Mutating a nanobody against threonyl-tRNA synthetase

The target was threonyl-tRNA synthetase from Alphaproteobacteria, possibly a single domain of it.

Target sequence: MITGPLCRAARALVEWPRDHLANVSGVNVEAIADFEMRKLDPGVEARVKLQHALEQGGALFLPEGNDGLGVRLKFRQRDVRQINRLENEGGPVGEDDI

Starting nanobody, numbered sequentially: QVQLQESGGGLEQPGGSLRLSCATSGVDLSNQLIGWYRQAPGKQRELVATFTYYGRKIYADFVEGRFTISRDNAKNTVYLQMNGLRPEDTAVYYCHAMRINLRRSSNPEYWGQGTQVTVSS

Structure prediction before any mutation:
Amino acid sequence: MITGPLCRAARALVEWPRDHLANVSGVNVEAIADFEMRKLDPGVEARVKLQHALEQGGALFLPEGNDGLGVRLKFRQRDVRQINRLENEGGPVGEDDI
Amino acid sequence: QVQLQESGGGLEQPGGSLRLSCATSGVDLSNQLIGWYRQAPGKQRELVATFTYYGRKIYADFVEGRFTISRDNAKNTVYLQMNGLRPEDTAVYYCHAMRINLRRSSNPEYWGQGTQVTVSS
Repeated sequence: MITGPLCRAARALVEWPRDHLANVSGVNVEAIADFEMRKLDPGVEARVKLQHALEQGGALFLPEGNDGLGVRLKFRQRDVRQINRLENEGGPVGEDDI
Repeated sequence: QVQLQESGGGLEQPGGSLRLSCATSGVDLSNQLIGWYRQAPGKQRELVATFTYYGRKIYADFVEGRFTISRDNAKNTVYLQMNGLRPEDTAVYYCHAMRINLRRSSNPEYWGQGTQVTVSS
């Protein structure tokens, strides 16, 4: 499951500012900041929402095994930028488009 | 119009099993935050198990390997297989979905009506 450091890394990989992650995940931006600085665990519900949002943005969290923690892009960096552009550039898209 | 309908709750003995079902409409179960919460009397609602966007399964620590979440995309149904039931599992169990739209700042959450699970002490 997502950790504070993995959250910070995943945000960098998908090129999201912290407030964007807050908006799409529904987790308060101050709670995300405290989580990423390892000050406070926001609870399992919040961590799930953060992970789900970042996954939808293109982050893939590696299983924690003998190799430790990790996160990578599921898509190439070019594809992540195209996804971010479409989500930010267009006019309204109906909720049934997802 | 997202709709979630739970079934399969009931009364069980400690160590018993139940299978909860959540019939869904208005969602694509692929790449969806969808799963189960529970609420015991006088307590806050808590996550039990959920799928995340890539179909990853996440369980609360208290599950301790006793419950299994699964889904059947063709039937638009999500399941919770509950084994090794304990009296502390007594709660109303809710199906939950959250839709994230990356182009918007809204993240609507949807809840079913709940199904009661009671484990005798």

All structures and binding outcomes were computed predictions, untested by experiment.

Step 1. Leucine 102 in CDR3, which lay against the target's Trp16, Val24, Gln56 and Glu87, was changed to threonine. Predicted binding favored the parent, meaning the best design so far. The variant could not be placed reliably, perhaps because a small polar side chain covered the hydrophobic patch poorly.

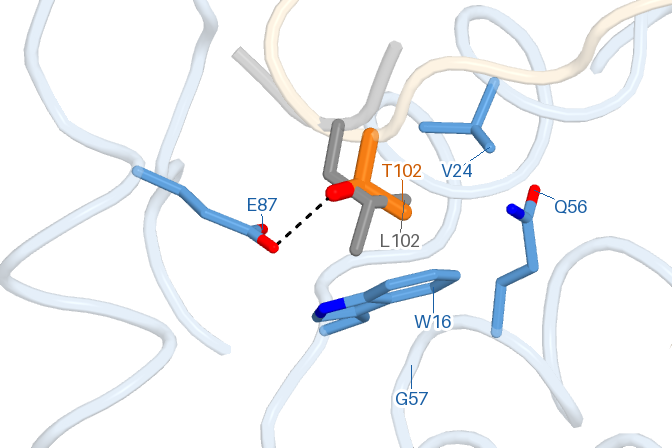
Leucine 102 (gray) to threonine (orange), with target Trp16, Val24, Gln56 and Glu87 in blue. The close-ups each come from a single predicted structure, whose polar contacts are dashed; the text goes by what most predictions agree on, which may be fewer bonds.

Step 2. Isoleucine 58 in CDR2, which touched target Met1 and Val48, became tryptophan. The variant was expected to bind less avidly than the parent and was dropped. No dependable binding mode emerged, suggesting that the indole was too bulky here.

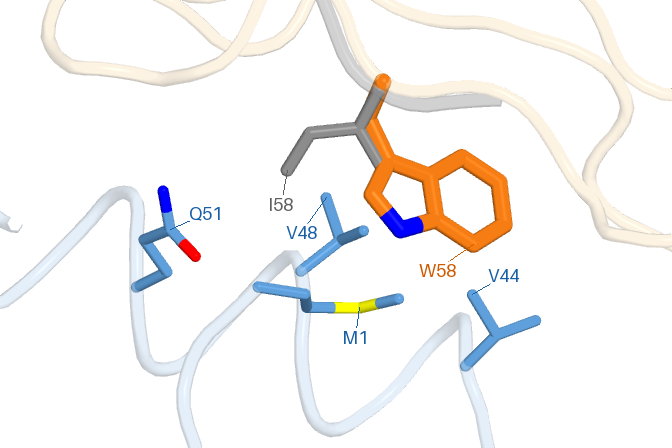
Isoleucine 58 to tryptophan, overlaid on the parent's pose near target Met1 and Val48.

Step 3. Isoleucine 58 to methionine altered the same contact with target Met1 and Val48. The modelled complex seemed more loosely bound, and isoleucine stayed. The variant's placement was uncertain; since methionine is also hydrophobic, shape probably mattered.

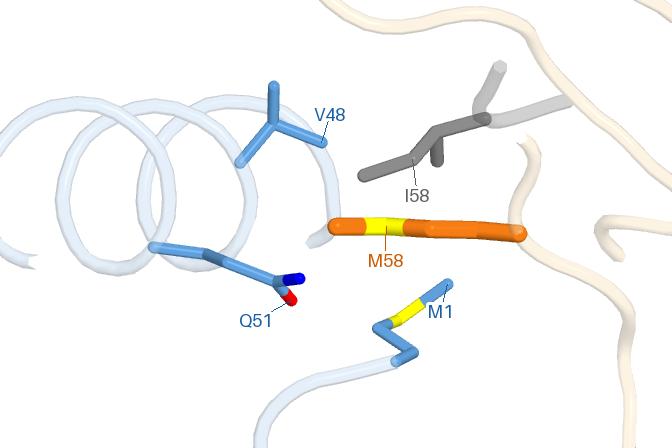
Isoleucine 58 to methionine, near target Met1, Val48 and Gln51.

Step 4. Isoleucine 100 in CDR3 became lysine. It had nestled among target Val24, His52, Ala53 and Gln56, with a backbone hydrogen bond to the last. Predicted binding worsened, and the parent stood. No convincing complex formed, plausibly because burying a charge is costly.

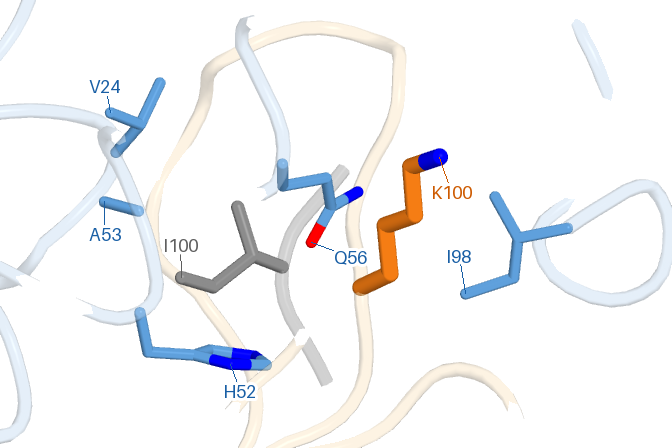
Isoleucine 100 to lysine, overlaid on the parent's pose near target Val24, His52, Ala53 and Gln56.

Step 5. Arginine 103 in CDR3 became proline. Its backbone had hydrogen-bonded to target Glu87, and its side chain to the backbone of target Gly90. The mutation was predicted to make a looser binder and was discarded. The geometry was unresolved, perhaps because proline lacks both an amide hydrogen and a polar side chain.

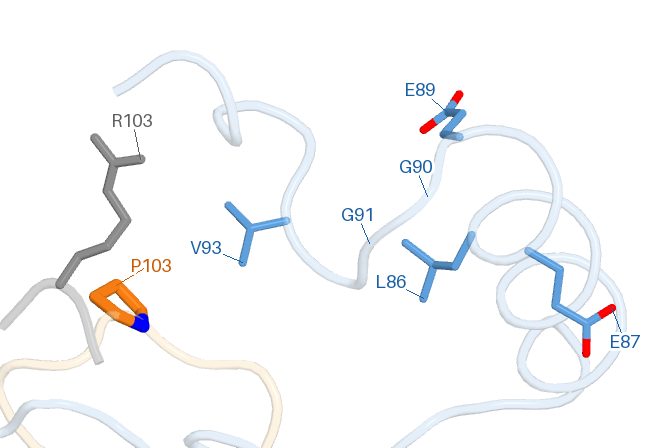
Arginine 103 to proline, near target Glu87 and Gly90.

Step 6. Arginine 103 to lysine, arginine 104 to phenylalanine and asparagine 107 to tyrosine came together in CDR3. The first position had engaged target Glu87 and Gly90, while the others grazed the region around target Val24. In silico, the set looked like a downgrade and was rejected. No trustworthy arrangement emerged, and no single mutation could be blamed.

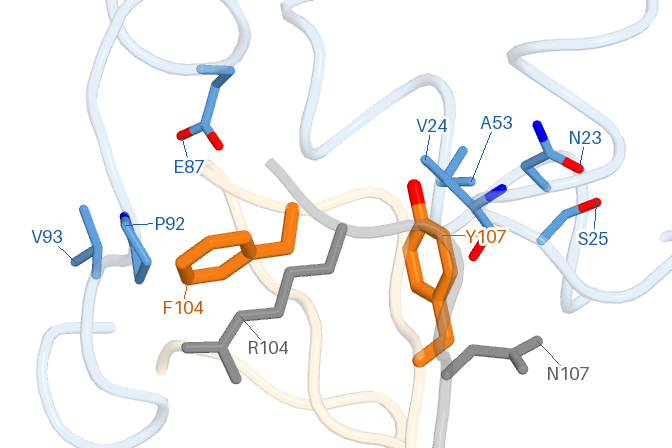
Asparagine 107 to tyrosine and arginine 104 to phenylalanine, overlaid on the parent's pose near target Asn23, Val24 and Glu87.

Step 7. Leucine 33 to glutamine in CDR1 accompanied tyrosine 54 to phenylalanine in CDR2 and arginine 104 to tyrosine. On the target, the leucine had touched His52, the tyrosine Glu55, Leu60 and Lys74, and the arginine, faintly, Val24. The predicted advantage stayed with the parent. The variant's position was unclear, and the mutations' effects were inseparable.

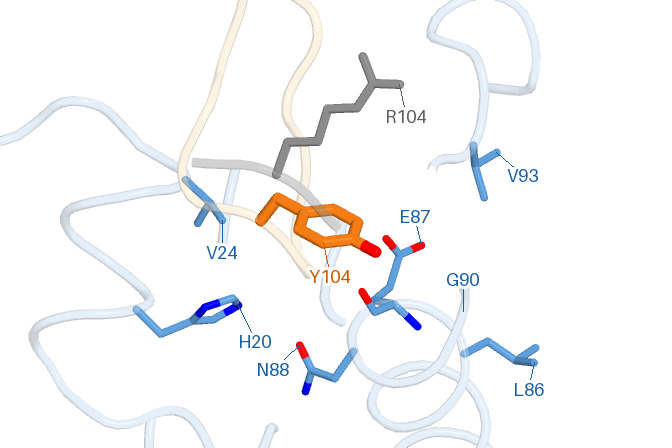
Arginine 104 to tyrosine, overlaid on the parent's pose near target His20, Val24 and Glu87.

Step 8. Tyrosine 54 to arginine, isoleucine 58 to valine and arginine 104 to tyrosine were combined. The old residues' target partners included Leu60 and Lys74, Met1 and Val48, and marginally Val24, respectively. The variant was predicted to bind less avidly and was set aside. It found no reliable fit; repulsion from target Lys74 was one possible contributor.

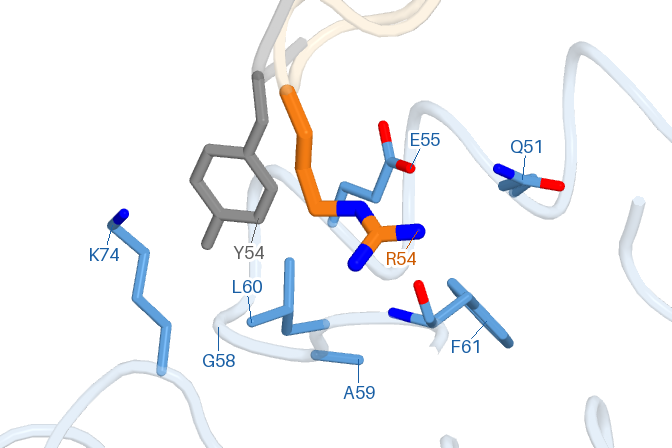
Tyrosine 54 to arginine, overlaid on the parent's pose near target Glu55, Leu60 and Lys74.

Step 9. Tyrosine 53 in CDR2 became phenylalanine. It had rested on target His52, Glu55 and Gln56, making backbone hydrogen bonds with His52 and Glu55. The computed complex seemed more loosely bound, so tyrosine remained. The variant's orientation was uncertain, and the earlier contacts did not explain why the hydroxyl mattered.

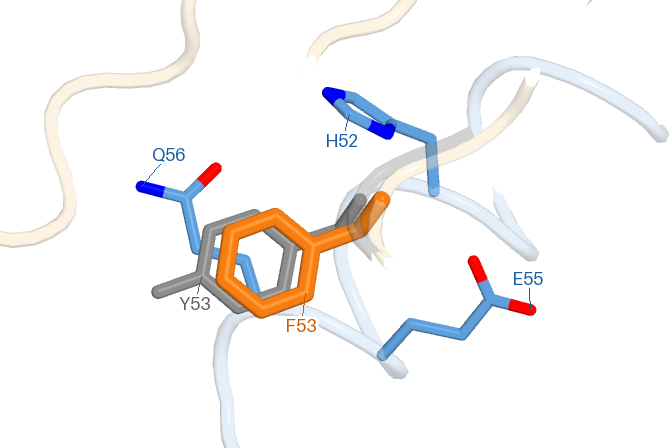
Tyrosine 53 to phenylalanine, near target His52, Glu55 and Gln56.

Step 10. Leucine 102, beside target Trp16, Val24, Gln56 and Glu87, became serine. Modelled binding worsened, and leucine stayed. As with threonine, no clear binding mode appeared, again suggesting a need for hydrophobic bulk.

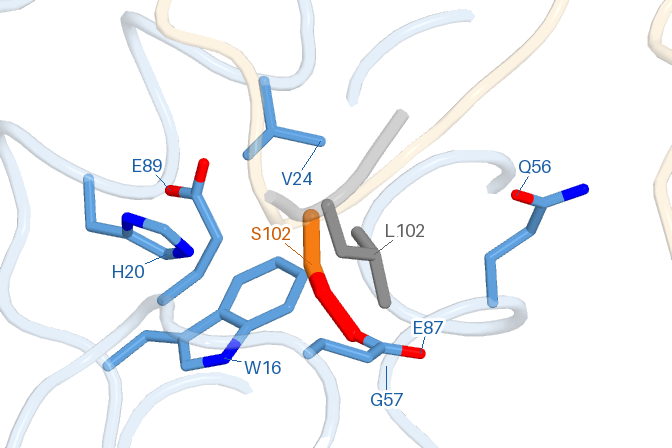
Leucine 102 to serine, near target Trp16, Val24, Gln56 and Glu87.

Step 11. Leucine 33, which leaned on target His52, became glycine. This was expected to make the nanobody a looser binder and was not kept. The complex was poorly defined, possibly because glycine removed packing and made CDR1 more flexible.

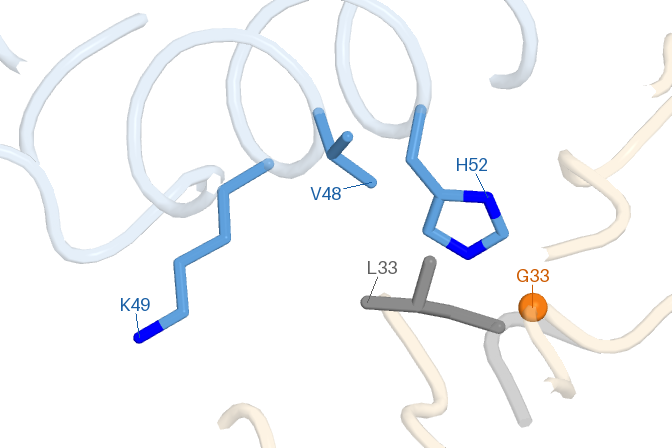
Leucine 33 to glycine, near target Val48, Lys49 and His52.

Step 12. Arginine 56 in CDR2, hydrogen-bonded to the backbone of target Phe61, became threonine. In silico, this looked like a large upgrade, and the variant became the parent. Thr56 only brushed target Gln51 and Glu55, while binder Tyr54 gained a backbone hydrogen bond to that glutamate. These contacts hardly explained so large a gain, though removing a long side chain may have let the loop settle.

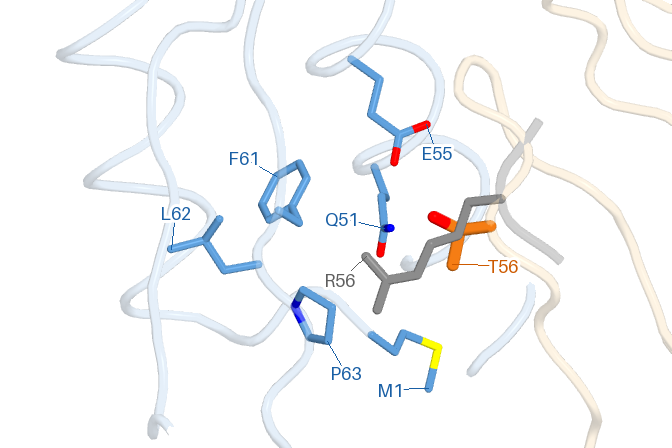
Arginine 56 to threonine, near target Gln51, Glu55 and Phe61.

Step 13. Methionine 98 in CDR3, which lay against target Lys49, became phenylalanine. The predicted advantage went to the variant, which was carried forward. The ring kept that contact and reached target Ser25, although binder Tyr54 lost its new hydrogen bond. A broader, stiffer side chain probably filled the site better.

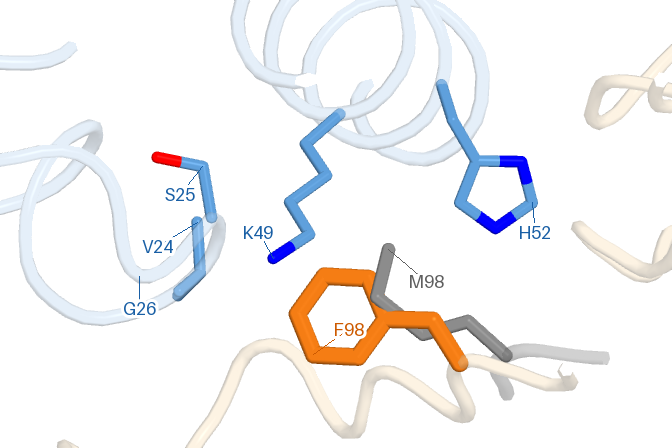
Methionine 98 to phenylalanine, near target Ser25, Lys49 and His52.

Step 14. Leucine 102, now touching target Trp16, Val24 and Gln56, became isoleucine. The variant was expected to bind less avidly than the parent, which was retained. Ile102 gained a backbone hydrogen bond to target His20 but lost target Val24. Its branching may have fitted poorly in the loop as it then stood.

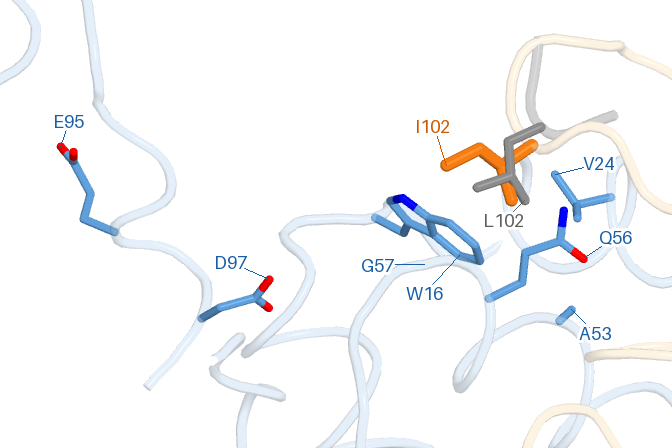
Leucine 102 to isoleucine, near target Trp16, Val24 and Gln56.

Step 15. Serine 106 in CDR3, which skimmed target Asn23, became threonine. The modelled complex seemed about as tightly bound, and the parent was unchanged. Thr106 made the same glancing contact, so its extra methyl group apparently added little.

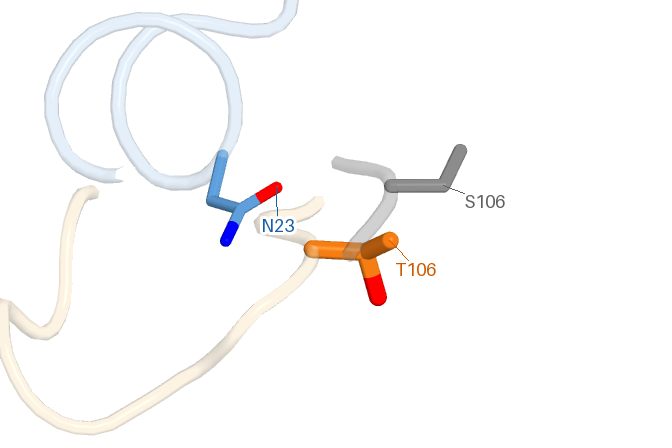
Serine 106 to threonine, near target Asn23.

Step 16. Tyrosine 53, spread across target His52, Glu55 and Gln56, became isoleucine. Predicted binding worsened greatly, and the mutation was rejected. Ile53 kept only its packing against target Glu55, and binder residues 52 to 54 all lost hydrogen bonds to that residue. Despite gains at binder Tyr37 and Phe98, the tyrosine seemed necessary to seat CDR2.

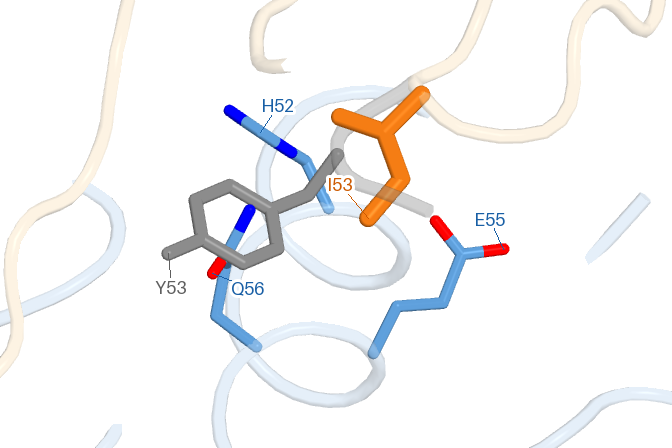
Tyrosine 53 to isoleucine, near target His52, Glu55 and Gln56.

Step 17. Asparagine 101 in CDR3, at the fringe of target Val24, became aspartate. The computed comparison looked even, and asparagine stayed. Asp101 remained equally peripheral, which probably left its charge with little influence.

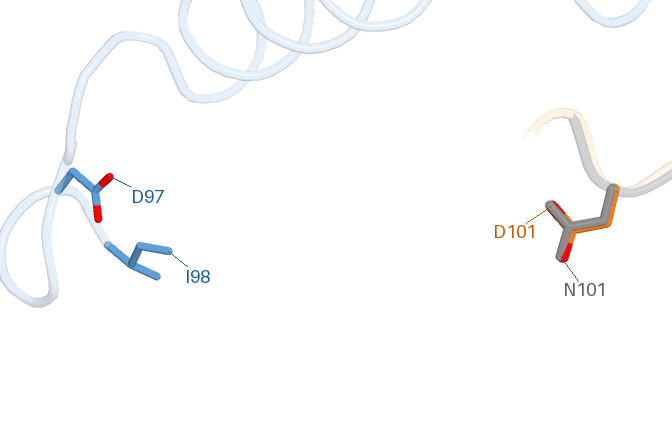
Asparagine 101 to aspartate, near target Asp97 and Ile98.

Step 18. Leucine 102 to isoleucine, serine 106 to threonine and proline 108 to threonine were combined in CDR3. The leucine had touched target Trp16, Val24 and Gln56, the serine had grazed target Asn23, and the proline had no steady partner. Predicted binding favored the variant, which became the parent. Ile102 exchanged target Val24 for Glu87, while Thr106 stayed peripheral and Thr108 made no lasting contact. Binder Tyr37 and Tyr54 gained hydrogen bonds to target Glu45 and Ala59, respectively, and binder Phe98 reached target His52, though other hydrogen bonds disappeared. Neither of the first two mutations had helped alone, so replacing proline may have let the loop readjust, but that mutation was never isolated.

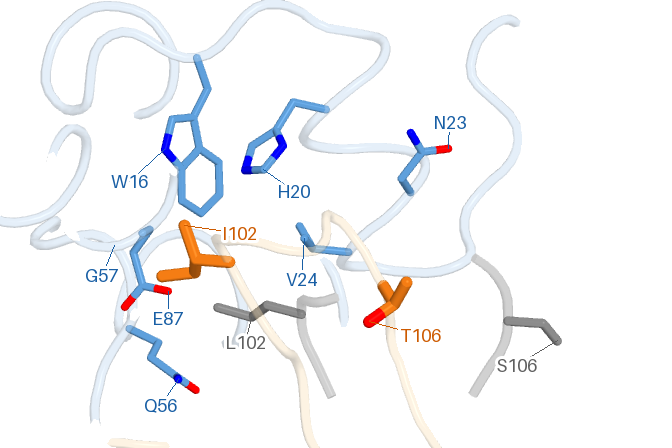
Leucine 102 to isoleucine and serine 106 to threonine, near target Trp16, Asn23, Gln56 and Glu87.

Step 19. Phenylalanine 98, covering target Ser25, Lys49 and His52, became aspartate. This was predicted to make a looser binder, and phenylalanine stayed. Asp98 scarcely reached those residues, suggesting that packing mattered more here than a negative charge near the lysine.

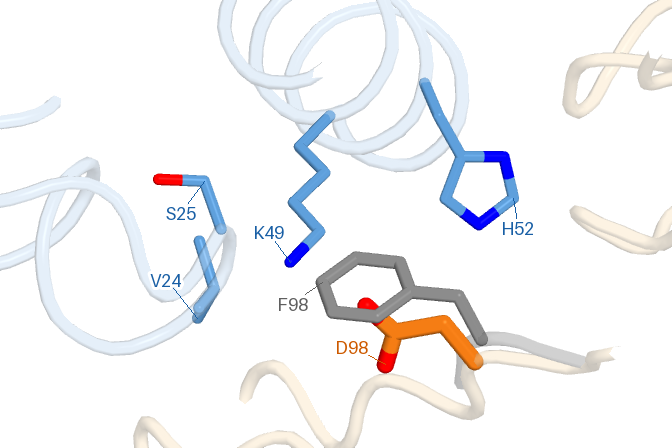
Phenylalanine 98 to aspartate, near target Ser25, Lys49 and His52.

The best design came from step 18 and was predicted to bind far better than the start, with a confidently modelled interface. It carried arginine 56 to threonine, methionine 98 to phenylalanine, leucine 102 to isoleucine, serine 106 to threonine and proline 108 to threonine.

Final sequence: QVQLQESGGGLEQPGGSLRLSCATSGVDLSNQLIGWYRQAPGKQRELVATFTYYGTKIYADFVEGRFTISRDNAKNTVYLQMNGLRPEDTAVYYCHAFRINIRRSTNTEYWGQGTQVTVSS

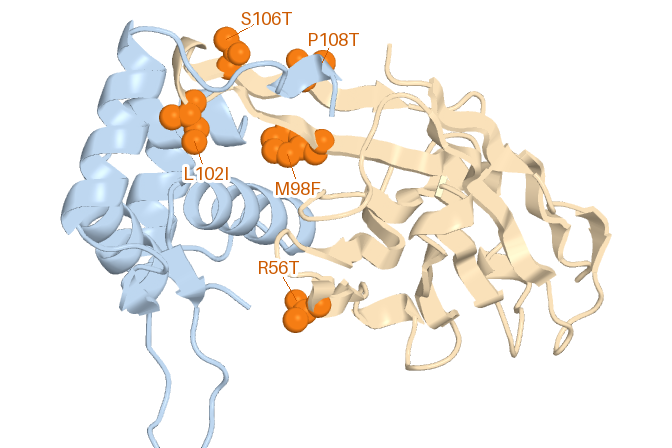
The final complex, with the target pale blue, the binder pale orange and side chains differing from the start as orange spheres.

The predictions favored a binder that laid hydrophobic and aromatic side chains along the target's helical stretch from Val44 to Gln56 and the neighboring Trp16 and Val24. On the binder, this meant leucine at 33, tyrosine at 53, isoleucine at 58 and 100, phenylalanine at 98 and a large aliphatic residue at 102, where isoleucine was favored only alongside other loop mutations. Short threonine was strongly preferred to arginine at 56. Binder Tyr54 and Arg103 extended the packing, while Tyr37, Ser105 and Asn107 supplied hydrogen bonds and Glu109 formed a salt bridge with target Lys49.

The predictions disfavored lysine at binder position 100, aspartate at 98, small polar residues at 102, glycine at 33 and proline at 103. Even conservative replacements fared poorly at 53 and 58, whereas mild mutations at the peripheral positions 101 and 106 made little difference on their own.